# Nanobody mutations against a Rhodospirillales DUF4926 domain-containing protein

Target, the DUF4926 domain-containing protein from Rhodospirillales: MQVVYVYQGGRDQALEGEVLELFPGARTLAATPGMQGMTEVTLEFPGGPVPDAVDRLRAMPRIVDAAPGSLGEGA

Starting nanobody, numbered sequentially along the chain: QVQLQESGGGLVQAGGSLRLSCAASGSISSIIEMGWYRQAPGKLRELVAAISRYGITLYADSVKGRFTISRDNAKNTVYLQMNSLKAEDTAVYYCNAGVLDDDDYQRYWGQGTQVTVSS

Computed backbone of the complex, before any changes:
């Protein structure tokens, strides 16, 4: 299962570490420049689905938004 | 290597609605975001709305609650639904695509479409 989240600004590995602490077993696959000066991070859950991951990410103060990784493919 | 074709601009009365479309073609698999910017005479070009390849959206504060960006992946097209239009929304609206190929980020622009909101 993959989830993408975005936060404002350039890459902040301390924030990404906080995310990993909240999601045991998750790992960061990529962190790339996203839209509008944000950083776009792909988070993987190798242990299977975490149904509320997107909602929990959206609830974090520094996280602007999150979405399922597979649903937004291509523009 | 990305081409953008805009449509849907025009003249509309204040309080009215308009829908812009932007179809992408060419090397579209590397597009990571699409969106709309606008520029009024004498002003800087500003972001209106953007949508990522994962469906994450971002709006300028001035349009939140009135404008909605959406995407049709089957058509490689983004739409901007503009409701409750105001005179201040009058501008040329530019479709934009951001493409990331490895570490090389490139931005492609449409030719622009005029939106005029009359009182």
């Amino acid at each position: 299962m993959q989830v993408v989240y975005v936060y404002q600004g350039g890459r902040d590995q301390a924030l990404e570490g906080e995310v990993l602490e909240l999601f045991p077993g998750a790992r960061t696959l990529a962190a790339t420049p996203g839209m509008q000066g944000m950083t776009e991070v792909t988070l993987e859950f190798p242990g299977g689905p975490v149904p509320d991951a997107v909602d929990r990410l959206r609830a974090m103060p520094r996280i602007v938004d999150a979405a399922p990784g597979s649903l937004g493919e291509g523009a | 290597q990305v081409q953008l074709q805009e449509s849907g601009g025009g003249l509309v009365q204040a309080g009215g609605s308009l829908r812009l479309s932007c179809a992408a073609s060419g090397s579209i698999s590397s597009i990571i975001e699409m969106g709309w910017y606008r520029q009024a005479p004498g002003k800087l070009r500003e972001l209106v709305a953007a949508i990522s390849r994962y469906g994450i959206t971002l709006y300028a504060d001035s349009v939140k609650g009135r404008f909605t960006i959406s995407r049709d992946n089957a058509k490689n097209t983004v739409y901007l639904q503009m409701n409750s239009l105001k005179a201040e929304d009058t501008a040329v609206y530019y479709c934009n695509a951001g493409v990331l190929d490895d570490d090389d980020y490139q931005r492609y622009w449409g030719q622009g479409t005029q939106v005029t909101v009359s009182s």

All structures here are computed, so every effect on binding is a prediction rather than a measurement.

## Round 1: E33->D

Binder E33, in CDR1, rests against target M35. The mutation E33->D shortens it while keeping its charge.

The variant ranks better and becomes the running best. D33 still touches M35, and binder Y105 now meets target P33 and G34. The shorter side chain may let the neighboring CDR3 settle closer to this stretch.

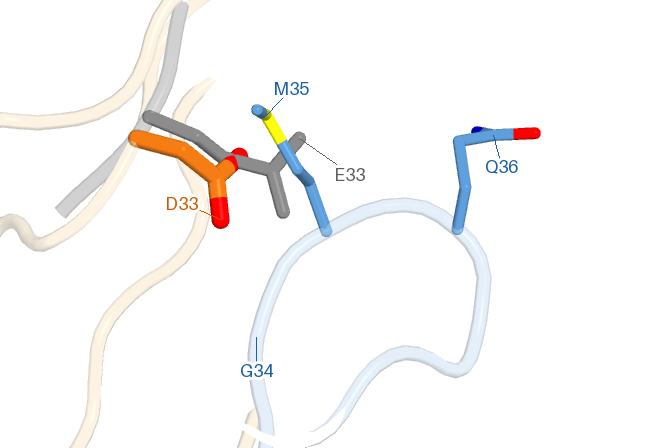
E33->D beside target G34, M35 and Q36, with the old side chain in gray, the new one in orange and target residues in blue. Here and below, any dashes link polar atoms that lie close in one sampled model; the text follows the consensus of the predictions, so the two can differ.

## Round 2: R53->W

In CDR2, binder R53 forms a salt bridge with target E40. R53->W puts a large, neutral aromatic group in its place.

The predicted effect is strongly negative, and the nanobody can no longer be placed reliably on the target. Tryptophan cannot pair with the charge of E40, which probably accounts for the loss, though its bulk may contribute.

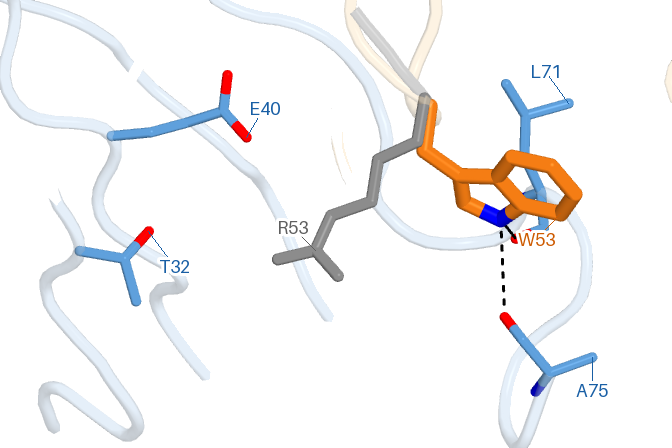
R53->W with target T32, E40, L71 and A75.

## Round 3: I56->L

Binder I56, also in CDR2, lies against the target's strand residues V6, M35, D65, A66 and A67. I56->L moves the side chain's branch point one carbon outward.

This variant ranks far lower, with no well-defined binding arrangement. Since the two residues are alike in size and hydrophobicity, the patch appears to select for the shape of isoleucine.

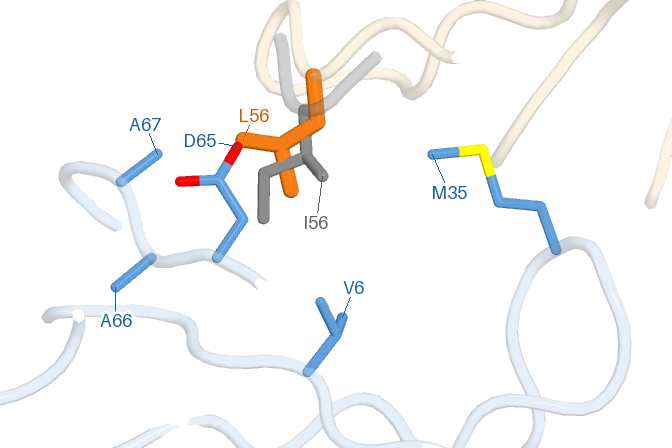
I56->L among target V6, M35, D65, A66 and A67.

## Round 4: Y54->G

The CDR2 residue Y54 contacts target V4, E40 and G69. Y54->G removes its side chain entirely.

The modelled interaction gets weaker, and the binder's position becomes uncertain. Losing the ring plausibly leaves this surface uncovered, and glycine may also loosen the loop.

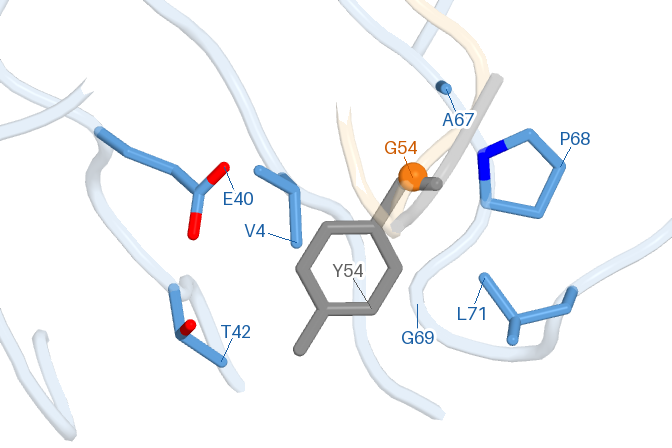
Y54->G, laid onto the earlier design's pose, with target V4, E40, T42, A67, P68, G69 and L71.

## Round 5: Y105->G

Binder Y105, in CDR3, covers target P33 and G34. Y105->G strips away its aromatic side chain.

The mutation is expected to hurt badly, and no dependable model of the complex emerges. Aromatic rings stack well against proline and the exposed backbone of glycine, so Y105 is probably an anchor here.

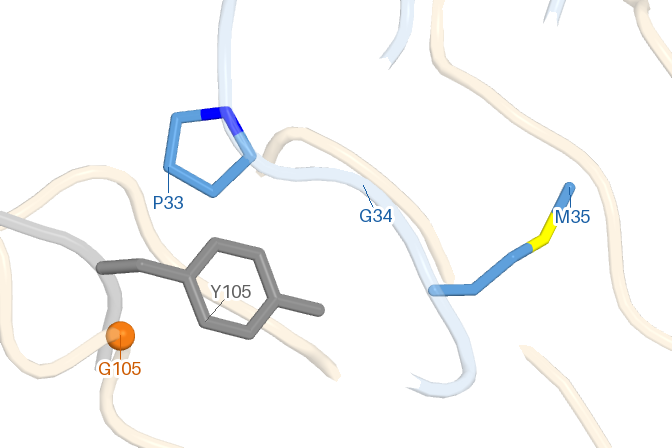
Y105->G next to target P33, G34 and M35.

## Round 6: L58->I

In the running best, L58 of CDR2 touches target M35, Q36 and M38. L58->I exchanges it for its isomer.

The ranking is essentially unchanged, and the running best keeps leucine. I58 reaches the same target residues, suggesting that this methionine-rich surface accepts either hydrophobic shape.

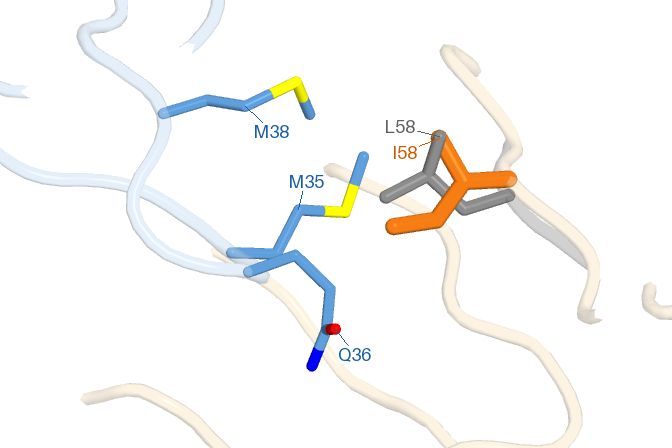
L58->I with target M35, Q36 and M38.

## Round 7: L100->H

Binder L100, in CDR3, sits against target T32 and P33. L100->H introduces a flat, more polar ring.

The design ranks worse. H100 keeps the contact with P33 but loses T32, perhaps because an imidazole fits the threonine's methyl group less well than leucine does.

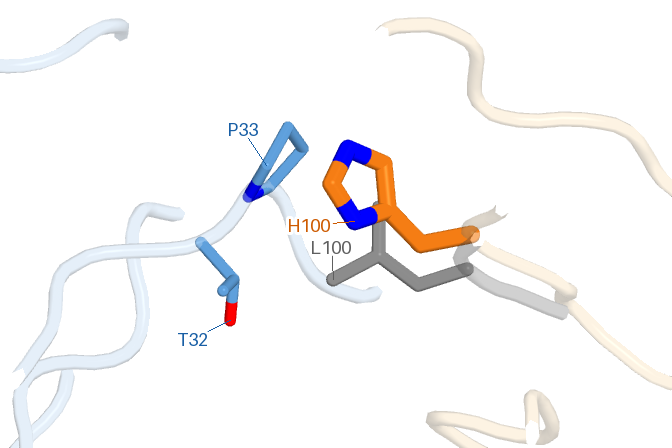
L100->H beside target T32 and P33.

## Round 8: L58->D

L58->D places a short, charged side chain where the binder's leucine meets target M35, Q36 and M38.

The modelled interaction becomes much weaker, and the docking is too uncertain to assign contacts. Given that isoleucine is tolerated, the likely problem is polarity: aspartate gives up hydrophobic contact and is costly to bury beside methionines.

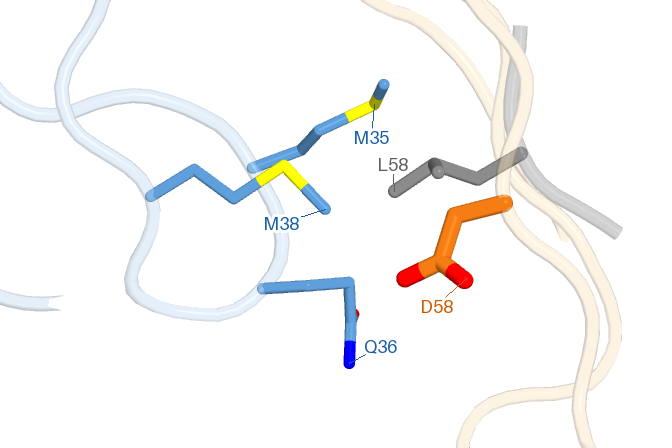
L58->D with target M35, Q36 and M38.

## Round 9: Y54->M

Y54->M replaces the binder's ring against target V4, E40 and G69 with a flexible hydrophobic chain.

The variant ranks far worse and has no settled position on the target. Hydrophobicity alone seems unable to replace the broad, rigid face of tyrosine. The contacts do not explain why methionine fares worse than glycine.

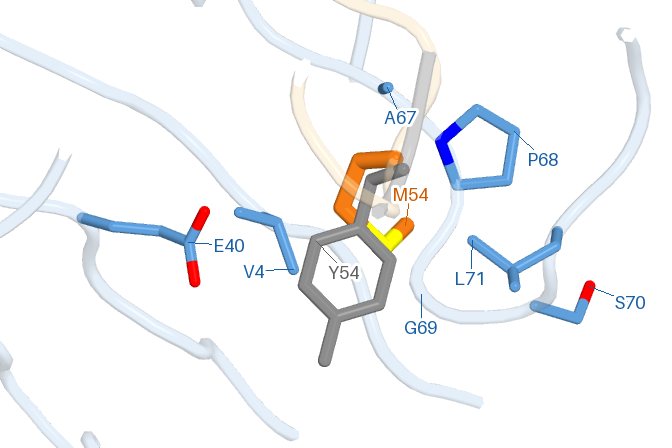
Y54->M, laid onto the earlier design's pose, with target V4, E40, A67, P68, G69, S70 and L71.

## Round 10: D103->L

Binder D103, in CDR3, makes no consistent contact with the target. D103->L trades its charge for a hydrophobic side chain.

The predicted effect is positive, and the running best now carries both E33->D and D103->L. L103 touches target T32. Farther away, binder I51 meets target G74, binder R53 meets target L71, and binder N73 hydrogen-bonds to the backbone of target G72. The added nonpolar contact may drive the gain, although the new contacts with the target's C-terminal tail could share in it.

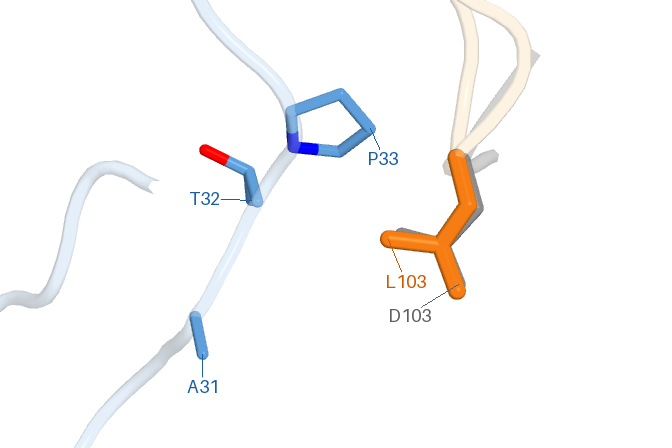
D103->L near target A31, T32 and P33.

## Round 11: Y54->M

In the updated running best, binder Y54 contacts target S70 and L71 as well as V4, E40 and G69. Y54->M is applied in this setting.

Once more the design ranks far lower, without a reliable bound arrangement. The leucine at binder position 103 evidently does not make up for the missing ring.

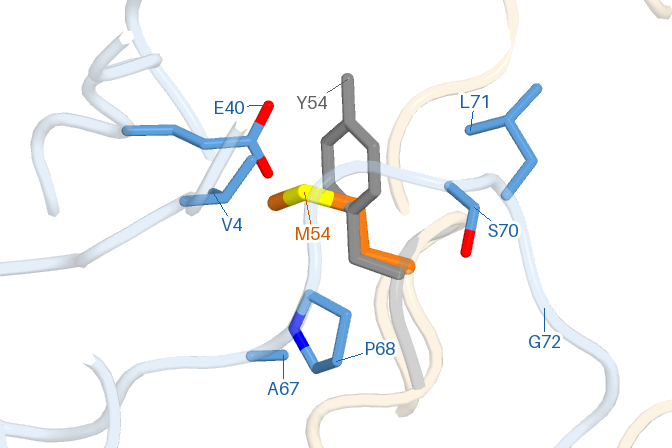
Y54->M, laid onto the earlier design's pose, with target V4, E40, A67, P68, S70, L71 and G72.

## Round 12: Y54->V

Y54->V puts a small, branched side chain where the binder's tyrosine spans target V4, E40, G69, S70 and L71.

This mutation is expected to hurt greatly. V54 retains only V4 and G69. Binder I51, S52 and R53 also lose their respective contacts with target G74, M35 and L71. Together with the glycine and methionine results, this suggests that the aromatic ring both covers the site and helps position CDR2.

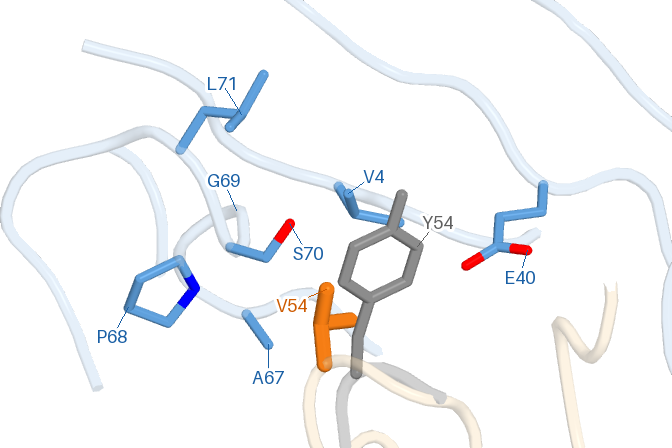
Y54->V with target V4, E40, A67, P68, G69, S70 and L71.

## Round 13: D33->E

Binder D33 now touches target M35 and hydrogen-bonds to its backbone. D33->E restores the starting residue.

The modelled interaction gets far weaker. E33 still touches M35 but hydrogen-bonds to target Q36 instead, and binder I32 gains contact with target G34. Binder L100 loses target T32, while binder I51 and R71 lose, respectively, a contact and a backbone hydrogen bond with target G74. Consistent with round 1, aspartate seems to have the better reach, and the extra methylene may shift the whole binder.

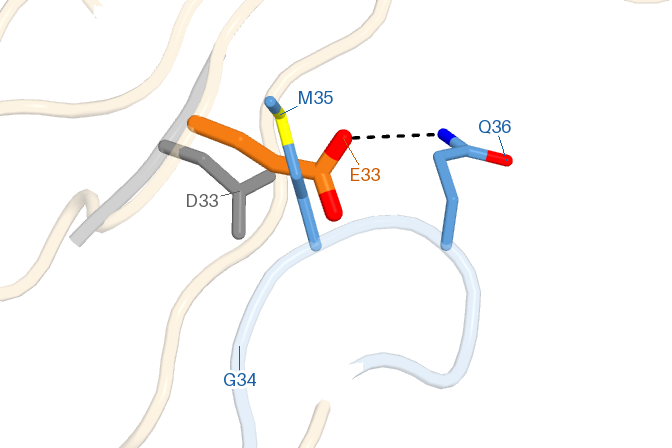
D33->E beside target G34, M35 and Q36.

## Round 14: S52->N

Binder S52, in CDR2, touches target M35. S52->N supplies a longer polar side chain ending in an amide.

The variant ranks higher, and S52->N joins the running best. N52 keeps M35 and adds a hydrogen bond to target E40, while binder L58 picks up target M38 again. Binder I51, R53 and Y54 give up their respective contacts with target G74, L71 and E40. An amide donating to the E40 carboxylate probably outweighs these losses.

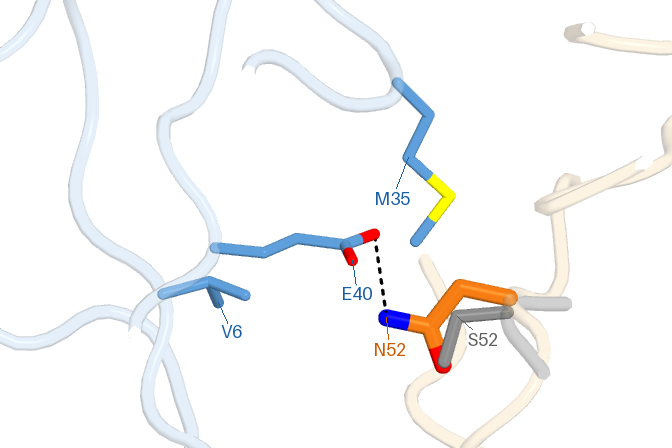
S52->N with target V6, M35 and E40.

## Round 15: D101->E

Binder D101, in CDR3, has no persistent partner on the target. D101->E lengthens it without changing its charge.

The predicted effect is about neutral, so the running best retains D101. E101 also finds no steady contact, which likely explains the indifference.

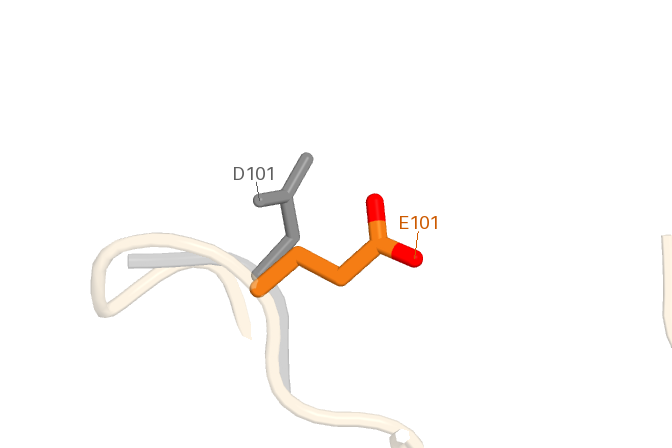
D101->E, with no target residue close enough to be drawn.

## Round 16: N52->D

Binder N52 touches target M35 and hydrogen-bonds to target E40. N52->D turns its amide into a carboxylate of similar shape.

The design ranks far worse, and its placement on the target becomes unreliable. Aspartate lacks the side-chain donor that serine and asparagine have, and its charge probably repels E40.

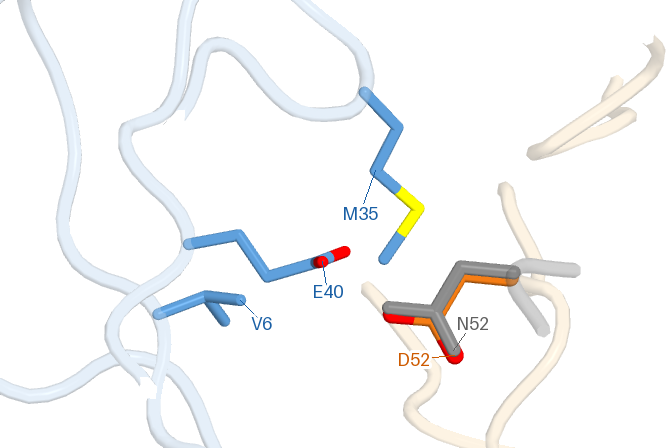
N52->D with target V6, M35 and E40.

## The final design and what the target favors

The best design overall, from round 14, combines E33->D, S52->N and D103->L. It ranks far better than the start, and its predicted interface is of moderate confidence.

Final sequence: QVQLQESGGGLVQAGGSLRLSCAASGSISSIIDMGWYRQAPGKLRELVAAINRYGITLYADSVKGRFTISRDNAKNTVYLQMNSLKAEDTAVYYCNAGVLDDLDYQRYWGQGTQVTVSS

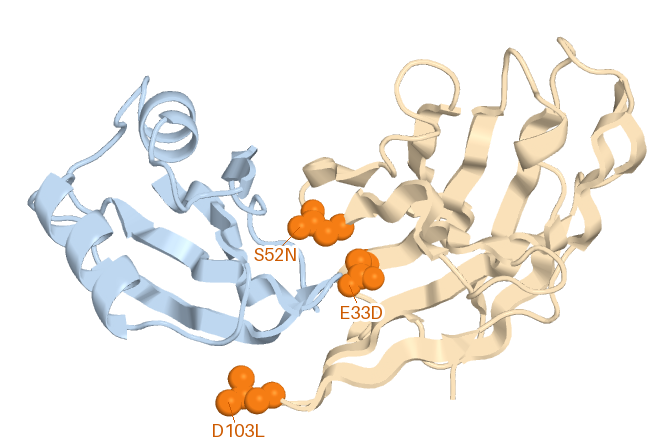
The whole final complex, with the target in pale blue, the binder in pale orange and side chains that differ from the start as orange spheres.

The predictions favor a largely hydrophobic interface secured by well-placed polar groups. In the binder's CDR2, they favor tyrosine at 54 against target V4, G69 and S70, isoleucine at 56 against target V6 and D65 to A67, and leucine or isoleucine at 58 against target M35, Q36 and M38. Target E40 is best met by the positive charge of binder R53 and the neutral donor of binder N52.

Along target T32 to M35, the models prefer leucines at binder positions 100 and 103, tyrosine at 105, and a short aspartate at 33 that reaches the M35 backbone. The binder's framework residues Y37 and L47 contact target Q36 but remain untested, while binder position 101 accepts either acidic residue.

The predictions argue against acidic residues at binder positions 52 and 58, glutamate at 33, tryptophan at 53, histidine at 100, and loss of the ring at 54 or 105. Even a conservative swap can be costly where the fit appears close, as with leucine at 56.